The target is the ArnR1-like winged helix-turn-helix domain-containing protein from a Candidatus Bathyarchaeota archaeon.

Target sequence: MSDKLAEYLSNYIQERVGVFKKYMLAALNNRDHCLWYLESSAGMLLPSSDLKNCELLRDAKIFTEDVRVSRNGRNTYKVFCLTEFGKQLAEEMLKESSATPDTEEDSGKTRT

Starting minibinder sequence: MDLEIIVKIVVILLSSSSKSEEEVVNKAVRIIKKYIKEEGGEEEAEKIINKLVPRIKEILRELQRRRQ

Backbone model:
């Protein structure tokens, strides 16, 4: 049973909904529904928060992950594309933002 | 199978975007069922989603309590 993994991921997403929403909506806004990030150059890994966050969305089945290597072999890219599941979620989130722009947490932001 | 993870993620994301419990539950069921169908086929999806509906409602109620 992977209850611990499920709990970790759900707690992480719950705390950072806005961050994950950003990547999902950015991908949805692209024509191919994908985000590209440089992972390594000349054999050297280039860690980034973008890669880390998209890999979590891959683990959540919201993104697929693919690897592309440049023609000269020097650069490795990760390509994260919305799954059908991820696309449906992103579209629902976008509709809520577009349909009621003045309700964008206006009433909920006065907390202490 | 990481279905528990998928269920929690869907409910968390939709509850921030949707207005009513009924809408969140209906949308979650539809999205999760489609996900399960792509993973294991139509017959399996129906059996599994029927068992998940109470869990989806439970998670949503927990999230709503935390917001209040």
């Amino acid at each position: 049973m992977s209850d611990k993994l499920a709990e970790y991921l759900s707690n992480y997403i719950q705390e950072r909904v806005g961050v994950f929403k950003k990547y999902m909506l950015a991908a949805l806004n692209n024509r191919d529904h994908c985000l590209w990030y440089l992972e390594s150059s000349a054999g050297m890994l280039l860690p980034s928060s973008d890669l880390k966050n998209c890999e979590l969305l891959r683990d959540a089945k919201i993104f697929t992950e693919d690897v592309r290597v440049s023609r000269n072999g020097r650069n490795t890219y990760k390509v994260f594309c919305l799954t059908e599941f991820g696309k449906q979620l992103a579209e629902e989130m976008l509709k809520e933002s577009s349909a009621t722009p003045d309700t964008e947490e206006d009433s909920g932001k006065t907390r202490t | 199978m990481d279905l528990e993870i998928i269920v929690k993620i869907v409910v968390i994301l939709l509850s921030s975007s949707s207005k009513s419990e009924e809408e969140v539950v209906n949308k979650a069921v539809r999205i999760i069922k489609k996900y399960i169908k792509e993973e294991g086929g139509e017959e399996e999806a129906e059996k599994i989603i029927n068992k998940l509906v109470p869990r989806i409602k439970e998670i949503l109620r927990e999230l709503q309590r935390r917001r209040q």

All structures and effects on binding here are computed predictions, not measurements.

Problem: Do the binder mutations p.Ser17Met and p.Glu38His strengthen or weaken the complex?

Solution: They are predicted to weaken it greatly. Binder Ser17, in a loop, rests against target Glu96, while Glu38 on helix 2 only grazes target Glu84. The mutant has no reliable placement on the target, so contacts cannot explain the loss. The starting design remains the baseline.

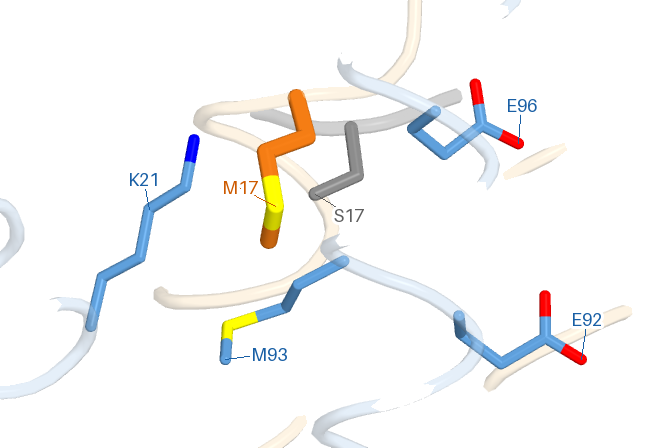
Binder p.Ser17Met near target Lys21, Glu92, Met93 and Glu96, with the old side chain gray, the new one orange and target residues blue. Throughout, dashed lines are the polar contacts of just the one model drawn; only those that persist from model to model count as bonds in the text.

Problem: How do p.Asp2Leu, p.Ser18Lys and p.Ile31Phe change affinity?

Solution: They probably lower it, and are dropped. The binder's loop residues Asp2 and Ser18 have little contact, but Ile31 on helix 2 packs against target Phe85, Gln88 and Leu89. A rigid ring might crowd that patch, though the mutant's position is too uncertain to tell.

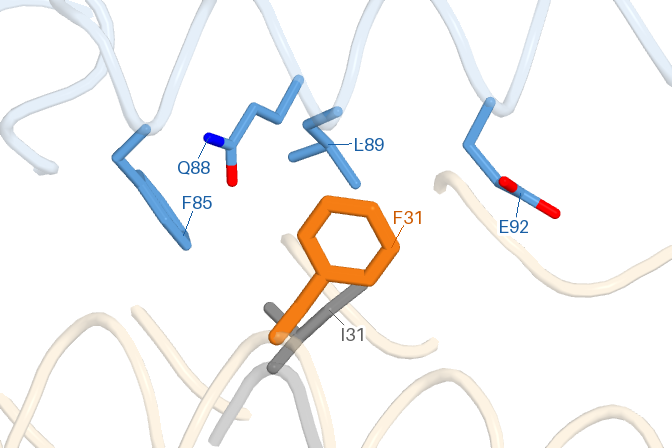
Binder p.Ile31Phe beside target Phe85, Gln88, Leu89 and Glu92.

Problem: Good or bad for binding: p.Ile12Gln, p.Ser18Asn and p.Tyr35Leu?

Solution: Very good, by prediction, and this mutant becomes the baseline. The binder shifts, and its residue 12 on helix 1 trades target Ser10 for Val17 while keeping Ile13 and Gln14. An amide may suit this partly polar surface. Binder Leu35 keeps target Phe85 and adds Lys61, whereas Asn18 still just brushes target Glu96. Binder Lys8 also gains a hydrogen bond to target Ser10, though some packing elsewhere is lost. No single mutation can take the credit.

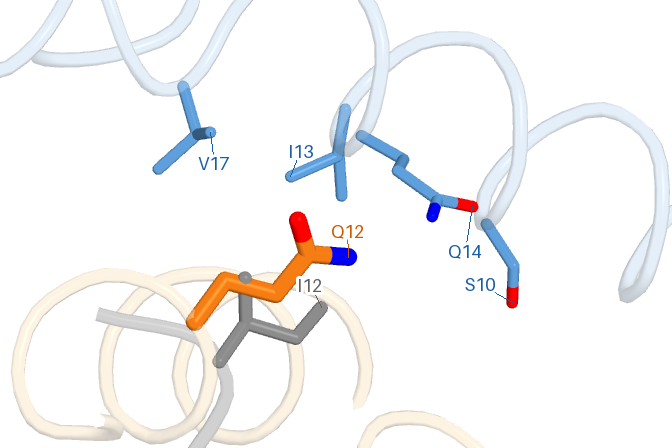
Binder p.Ile12Gln beside target Ser10, Ile13, Gln14 and Val17.

Problem: Is p.Ile5Leu tolerated without loss of affinity?

Solution: Yes, and predicted affinity even improves, so Leu5 joins the baseline. On binder helix 1, Ile5 hardly reaches target Leu56, but leucine packs against target Leu9, Leu56, Asp59 and Ala60. Branching farther from the backbone seems to fit this largely nonpolar patch better.

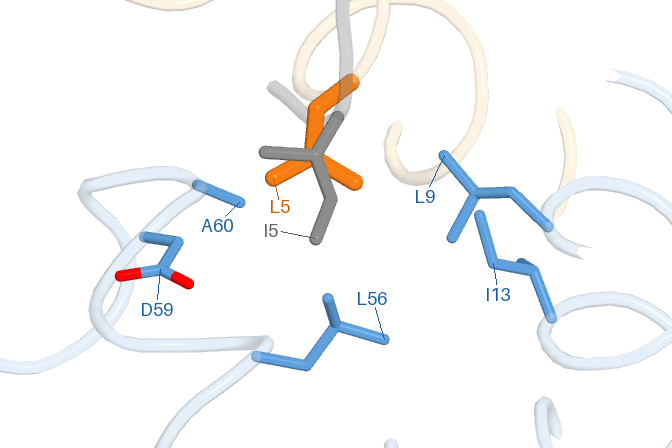
Binder p.Ile5Leu among target Leu9, Ile13, Leu56, Asp59 and Ala60.

Problem: Rate p.Leu14Asn with p.Arg66Gly as positive, negative or null for affinity.

Solution: Strongly negative, most likely, and the baseline stands. Binder Leu14 on helix 1 packs against target Leu89 and Glu92, and Arg66 on helix 3 hydrogen-bonds to target Asn11. The mutant cannot be placed with confidence. Removing either the nonpolar group or the hydrogen-bond donor could be responsible.

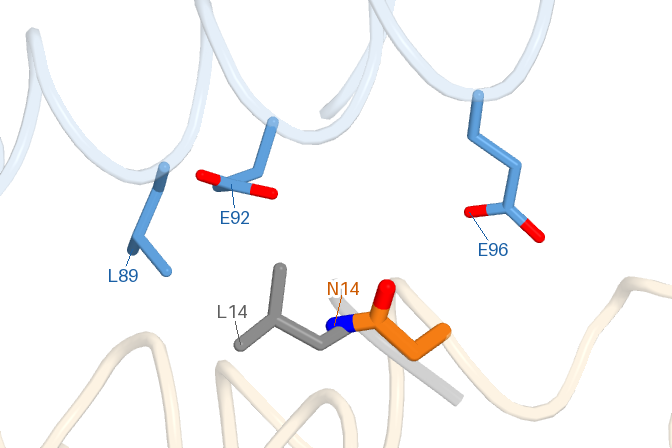
Binder p.Leu14Asn near target Leu89, Glu92 and Glu96.

Problem: Describe the change in predicted affinity from p.Met1Tyr and p.Lys27Asn.

Solution: Predicted affinity falls, so neither is kept. The binder's first residue packs against target Lys61 either way. On helix 2, binder Asn27 hydrogen-bonds to target Glu92 where lysine forms a salt bridge. Losing that charge pair is a plausible cost.

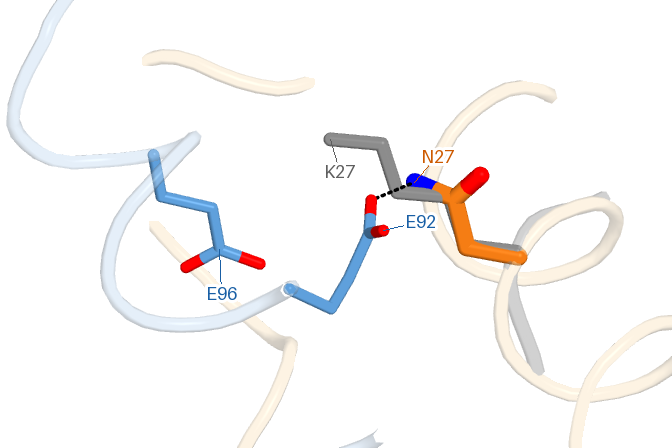
Binder p.Lys27Asn near target Glu92 and Glu96.

Problem: Do p.Ile9Thr, p.Leu14Ile and p.Arg30Lys strengthen or weaken the complex?

Solution: They weaken the modelled complex sharply and are discarded. Residue 9 on binder helix 1 swaps target Ile13 for Ala60, and Ile14 scarcely reaches target Leu89 and Glu92. On binder helix 2, Lys30 fails to keep arginine's salt bridge to target Glu92. Reach may matter as much as hydrophobicity or charge.

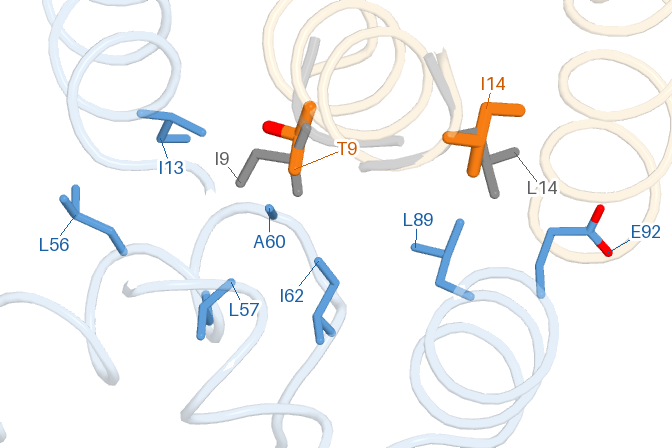
Binder p.Ile9Thr and p.Leu14Ile with target Ile13, Leu56, Leu57, Ala60, Ile62, Leu89 and Glu92.

Problem: How do p.Gln12Met, p.Lys19Ser and p.Arg66Tyr change affinity?

Solution: They probably lower it, leaving the baseline in place. Binder Met12 keeps target Ile13 and Val17 but loses Gln14, and Tyr66 gives up the hydrogen bond to target Asn11. In the binder loop, Ser19 hydrogen-bonds to target Glu96 instead of packing against it, which apparently does not compensate.

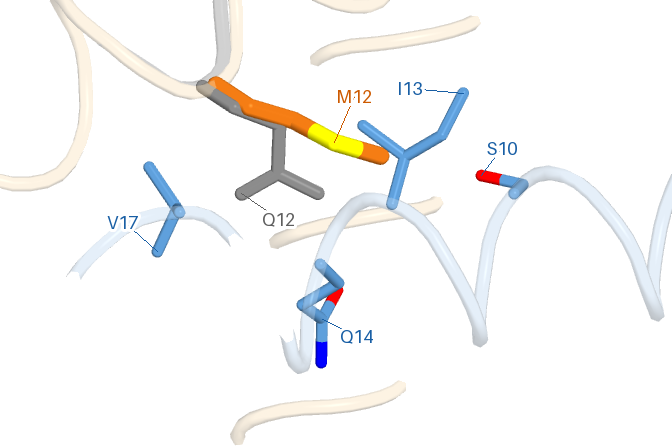
Binder p.Gln12Met beside target Ser10, Ile13, Gln14 and Val17.

Problem: Good or bad for binding: p.Lys8Phe, p.Arg30Met and p.Ile32Phe?

Solution: Very bad, by prediction, and none is retained. Phe8 on binder helix 1 covers target Ala6, Leu9, Ser10 and Ile13, but cannot make lysine's hydrogen bonds to Ser10 and the Ala6 backbone. Binder Met30 loses the salt bridge to target Glu92, and Phe32 loses a marginal contact with target Phe85. Extra packing seems a poor trade for these polar links.

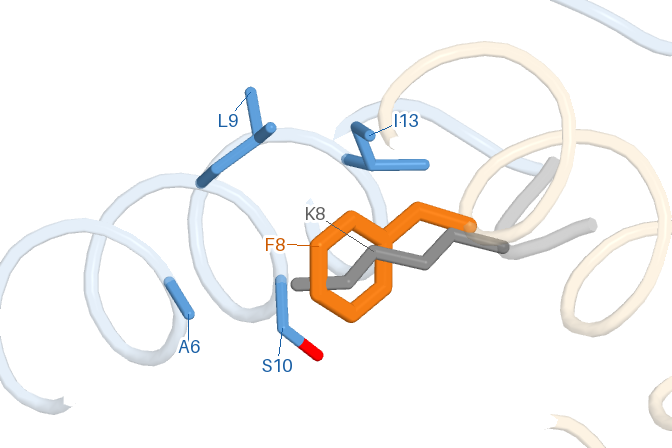
Binder p.Lys8Phe against target Ala6, Leu9, Ser10 and Ile13.

Problem: Are p.Leu14Val and p.Lys34Ile tolerated without loss of affinity?

Solution: No, much predicted affinity is lost, and the baseline stays. Ile34 on binder helix 2 gains packing against target Glu84, Phe85 and Gln88, but Val14 falls short of target Leu89 and Glu92. Binder Leu5 also loses target Leu56 and Asp59. As with isoleucine, branching near the backbone may be the wrong shape for position 14.

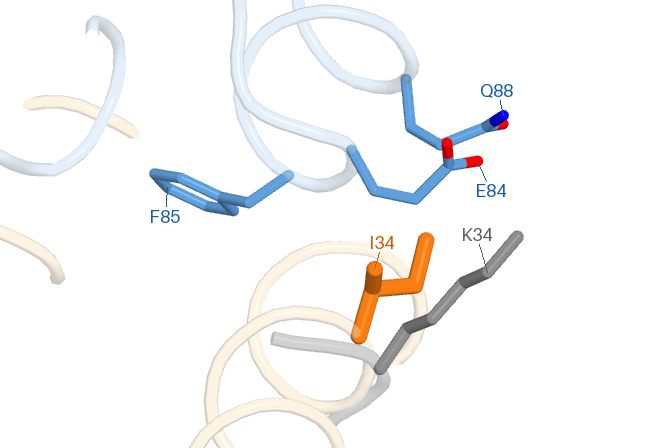
Binder p.Lys34Ile near target Glu84, Phe85 and Gln88, with the old binder overlaid on the new pose.

Problem: Rate p.Met1Asp, p.Val10Leu and p.Lys34Trp as positive, negative or null for affinity.

Solution: Strongly negative, most likely, so all are dropped. Binder Met1 contacts target Lys61, Val10 on helix 1 sits against target Phe85 and Leu89, and Lys34 skims target Gln88. Larger side chains at 10 and 34 might crowd the interface, but no dependable pose emerges to show it.

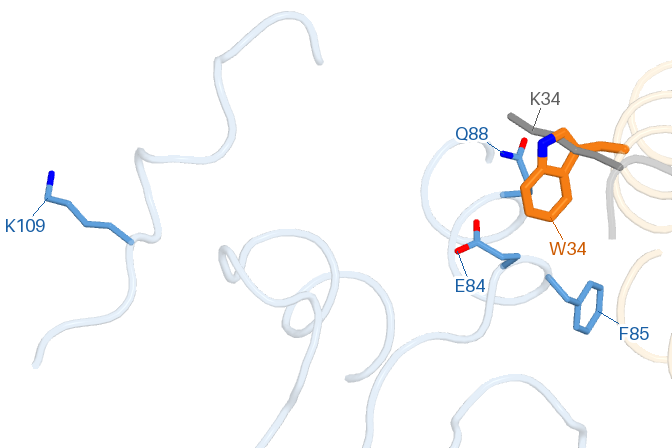
Binder p.Lys34Trp near target Glu84, Phe85, Gln88 and Lys109.

Problem: Describe the change in predicted affinity from p.Leu5Val, p.Gln12Leu and p.Leu14Tyr.

Solution: Predicted affinity falls steeply, and the baseline is retained. All three alter binder helix 1, at its contacts with target Leu56, Gln14 and Leu89 respectively. The mutant has no trustworthy placement, so the cause is unresolved.

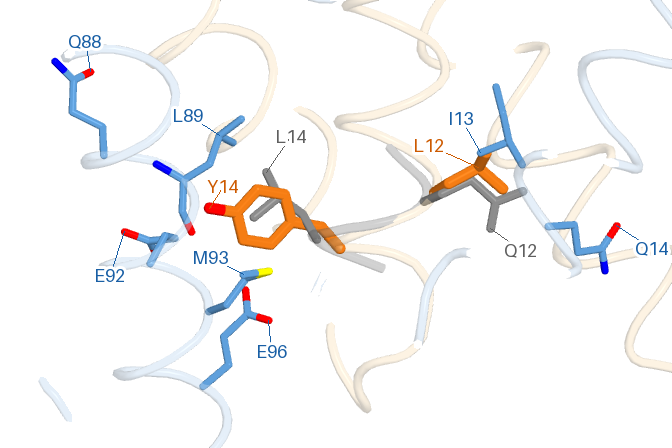
Binder p.Gln12Leu and p.Leu14Tyr, overlaid on the earlier pose, with target Ile13, Gln14, Gln88, Leu89, Glu92, Met93 and Glu96.

Problem: Do p.Arg30Val and p.Lys34Leu strengthen or weaken the complex?

Solution: They are expected to weaken it and are set aside. Binder Val30 loses the salt bridge to target Glu92, while Leu34 makes no more of target Gln88 than lysine does. Removing two positive charges near an acidic surface may explain the result.

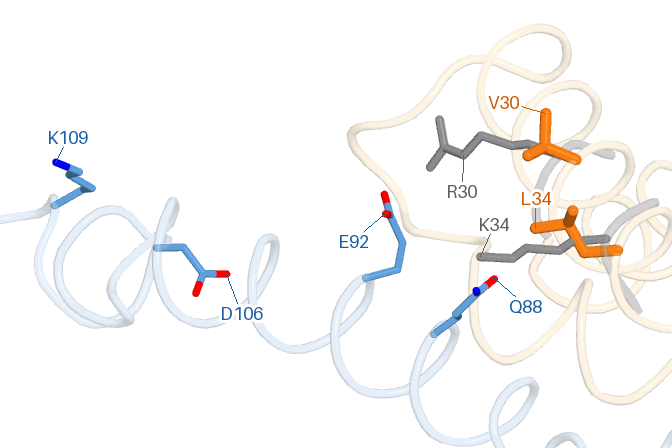
Binder p.Lys34Leu and p.Arg30Val near target Gln88, Glu92, Asp106 and Lys109.

Problem: How do p.Lys8Gln and p.Ile31Leu change affinity?

Solution: They probably raise it, and both enter the baseline. Binder Gln8 gives up the bond to the target Ala6 backbone, but keeps the one to Ser10 and packs against Ser10 and Ile13. Binder Leu31 adds target Gln88 to Phe85 and Leu89. Binder Gln12 also gains hydrogen bonds to the target backbone at Ser10 and Gln14. Either mutation may supply the benefit.

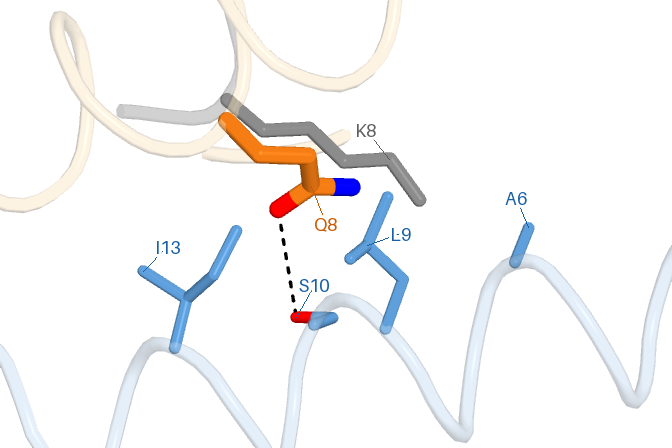
Binder p.Lys8Gln beside target Ala6, Leu9, Ser10 and Ile13.

Problem: Good or bad for binding: p.Leu5Phe and p.Arg66Tyr?

Solution: Bad, by prediction, so the baseline holds. Binder Phe5 adds contacts with target Leu9 and Ile13. However, Tyr66 forfeits arginine's hydrogen bonds to target Ser10, Asn11 and Gln14, and binder Gln8 loses its own to Ser10. The lost polar network may outweigh the added packing.

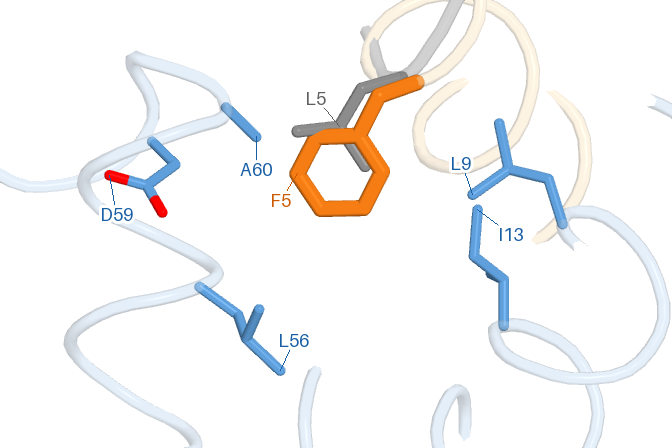
Binder p.Leu5Phe among target Leu9, Ile13, Leu56, Asp59 and Ala60.

Problem: Is p.Lys34Arg tolerated without loss of affinity?

Solution: Yes, predicted affinity is about unchanged, and the baseline keeps lysine. Binder Arg34 retains the charge and turns a glancing contact with target Gln88 into packing and a hydrogen bond. Such a bond may gain little over one made with water.

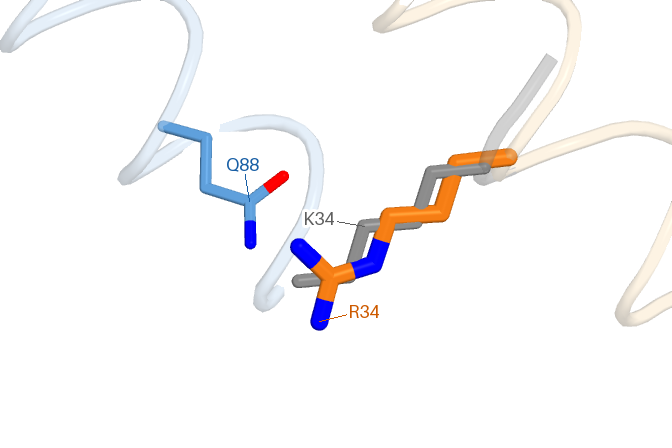
Binder p.Lys34Arg beside target Gln88.

Problem: Rate p.Ile9Val with p.Glu43Gly as positive, negative or null for affinity.

Solution: Null, most likely, and neither is adopted. Binder Val9 keeps target Ile13 and exchanges Phe20 and Leu57 for Ala60, suggesting that a smaller nonpolar group suffices. Position 43 on binder helix 3 has no lasting target contact either way.

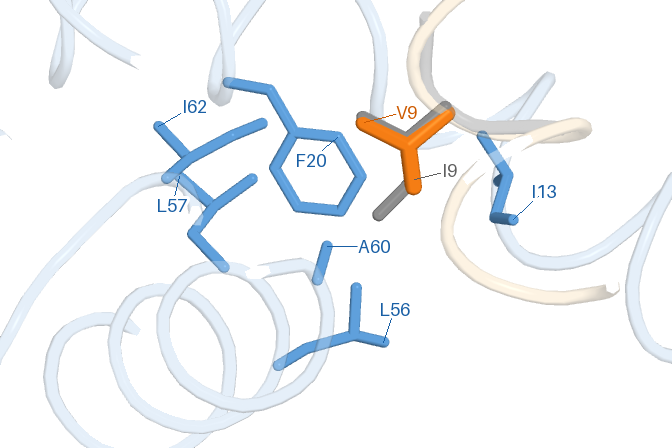
Binder p.Ile9Val among target Ile13, Phe20, Leu56, Leu57, Ala60 and Ile62.

Problem: Describe the change in predicted affinity from p.Val10Thr and p.Ser17Val.

Solution: Predicted affinity holds roughly steady, as does the baseline. Binder Thr10, shaped like valine, still packs against target Phe85 and Leu89. Binder Val17 adds target Met93 to Glu96 without evident net benefit.

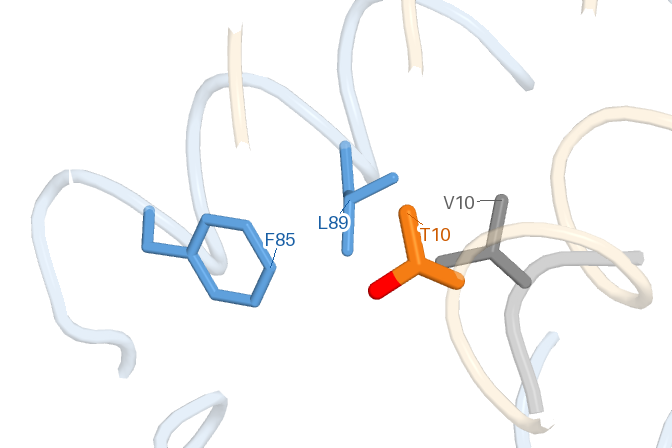
Binder p.Val10Thr against target Phe85 and Leu89.

The best design carries p.Ile5Leu, p.Lys8Gln, p.Ile12Gln, p.Ser18Asn, p.Ile31Leu and p.Tyr35Leu, and is predicted to bind far better than the start.

Final sequence: MDLELIVQIVVQLLSSSNKSEEEVVNKAVRLIKKLIKEEGGEEEAEKIINKLVPRIKEILRELQRRRQ

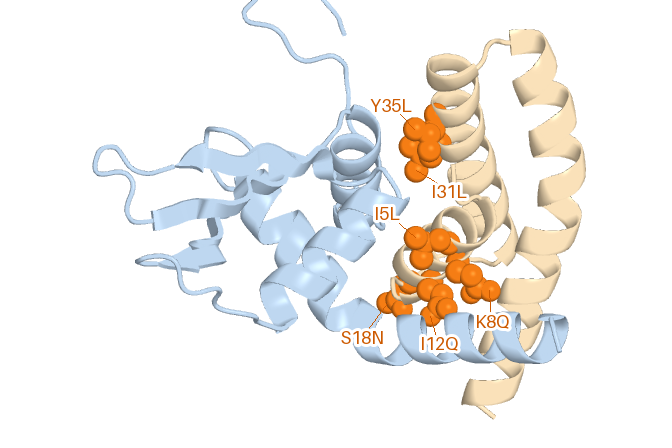
The final complex, with the target pale blue, the binder pale orange and side chains that differ from the start as orange spheres.

The predictions favor aliphatic side chains along binder helix 1: Leu5 against target Leu56 and Ala60, isoleucine or valine at 9 against target Ile13, and leucines at 13 and 14 against target Leu89. Binder Ile6, Leu31, Leu35 and a compact residue at 10 surround target Phe85. Beside this core, they favor hydrogen bonding from binder Gln8, Gln12 and Arg66 to the target's Ser10–Gln14 stretch, and binder Lys27 and Arg30 near target Glu92, with lysine or arginine at 34.

They disfavor replacing binder Leu14, Arg30 or Arg66, trading polar links for nonpolar bulk, and introducing aromatic rings at the interface. These warnings rest on mutants with several mutations, so each is an inference. Only p.Ile5Leu shows a predicted gain on its own.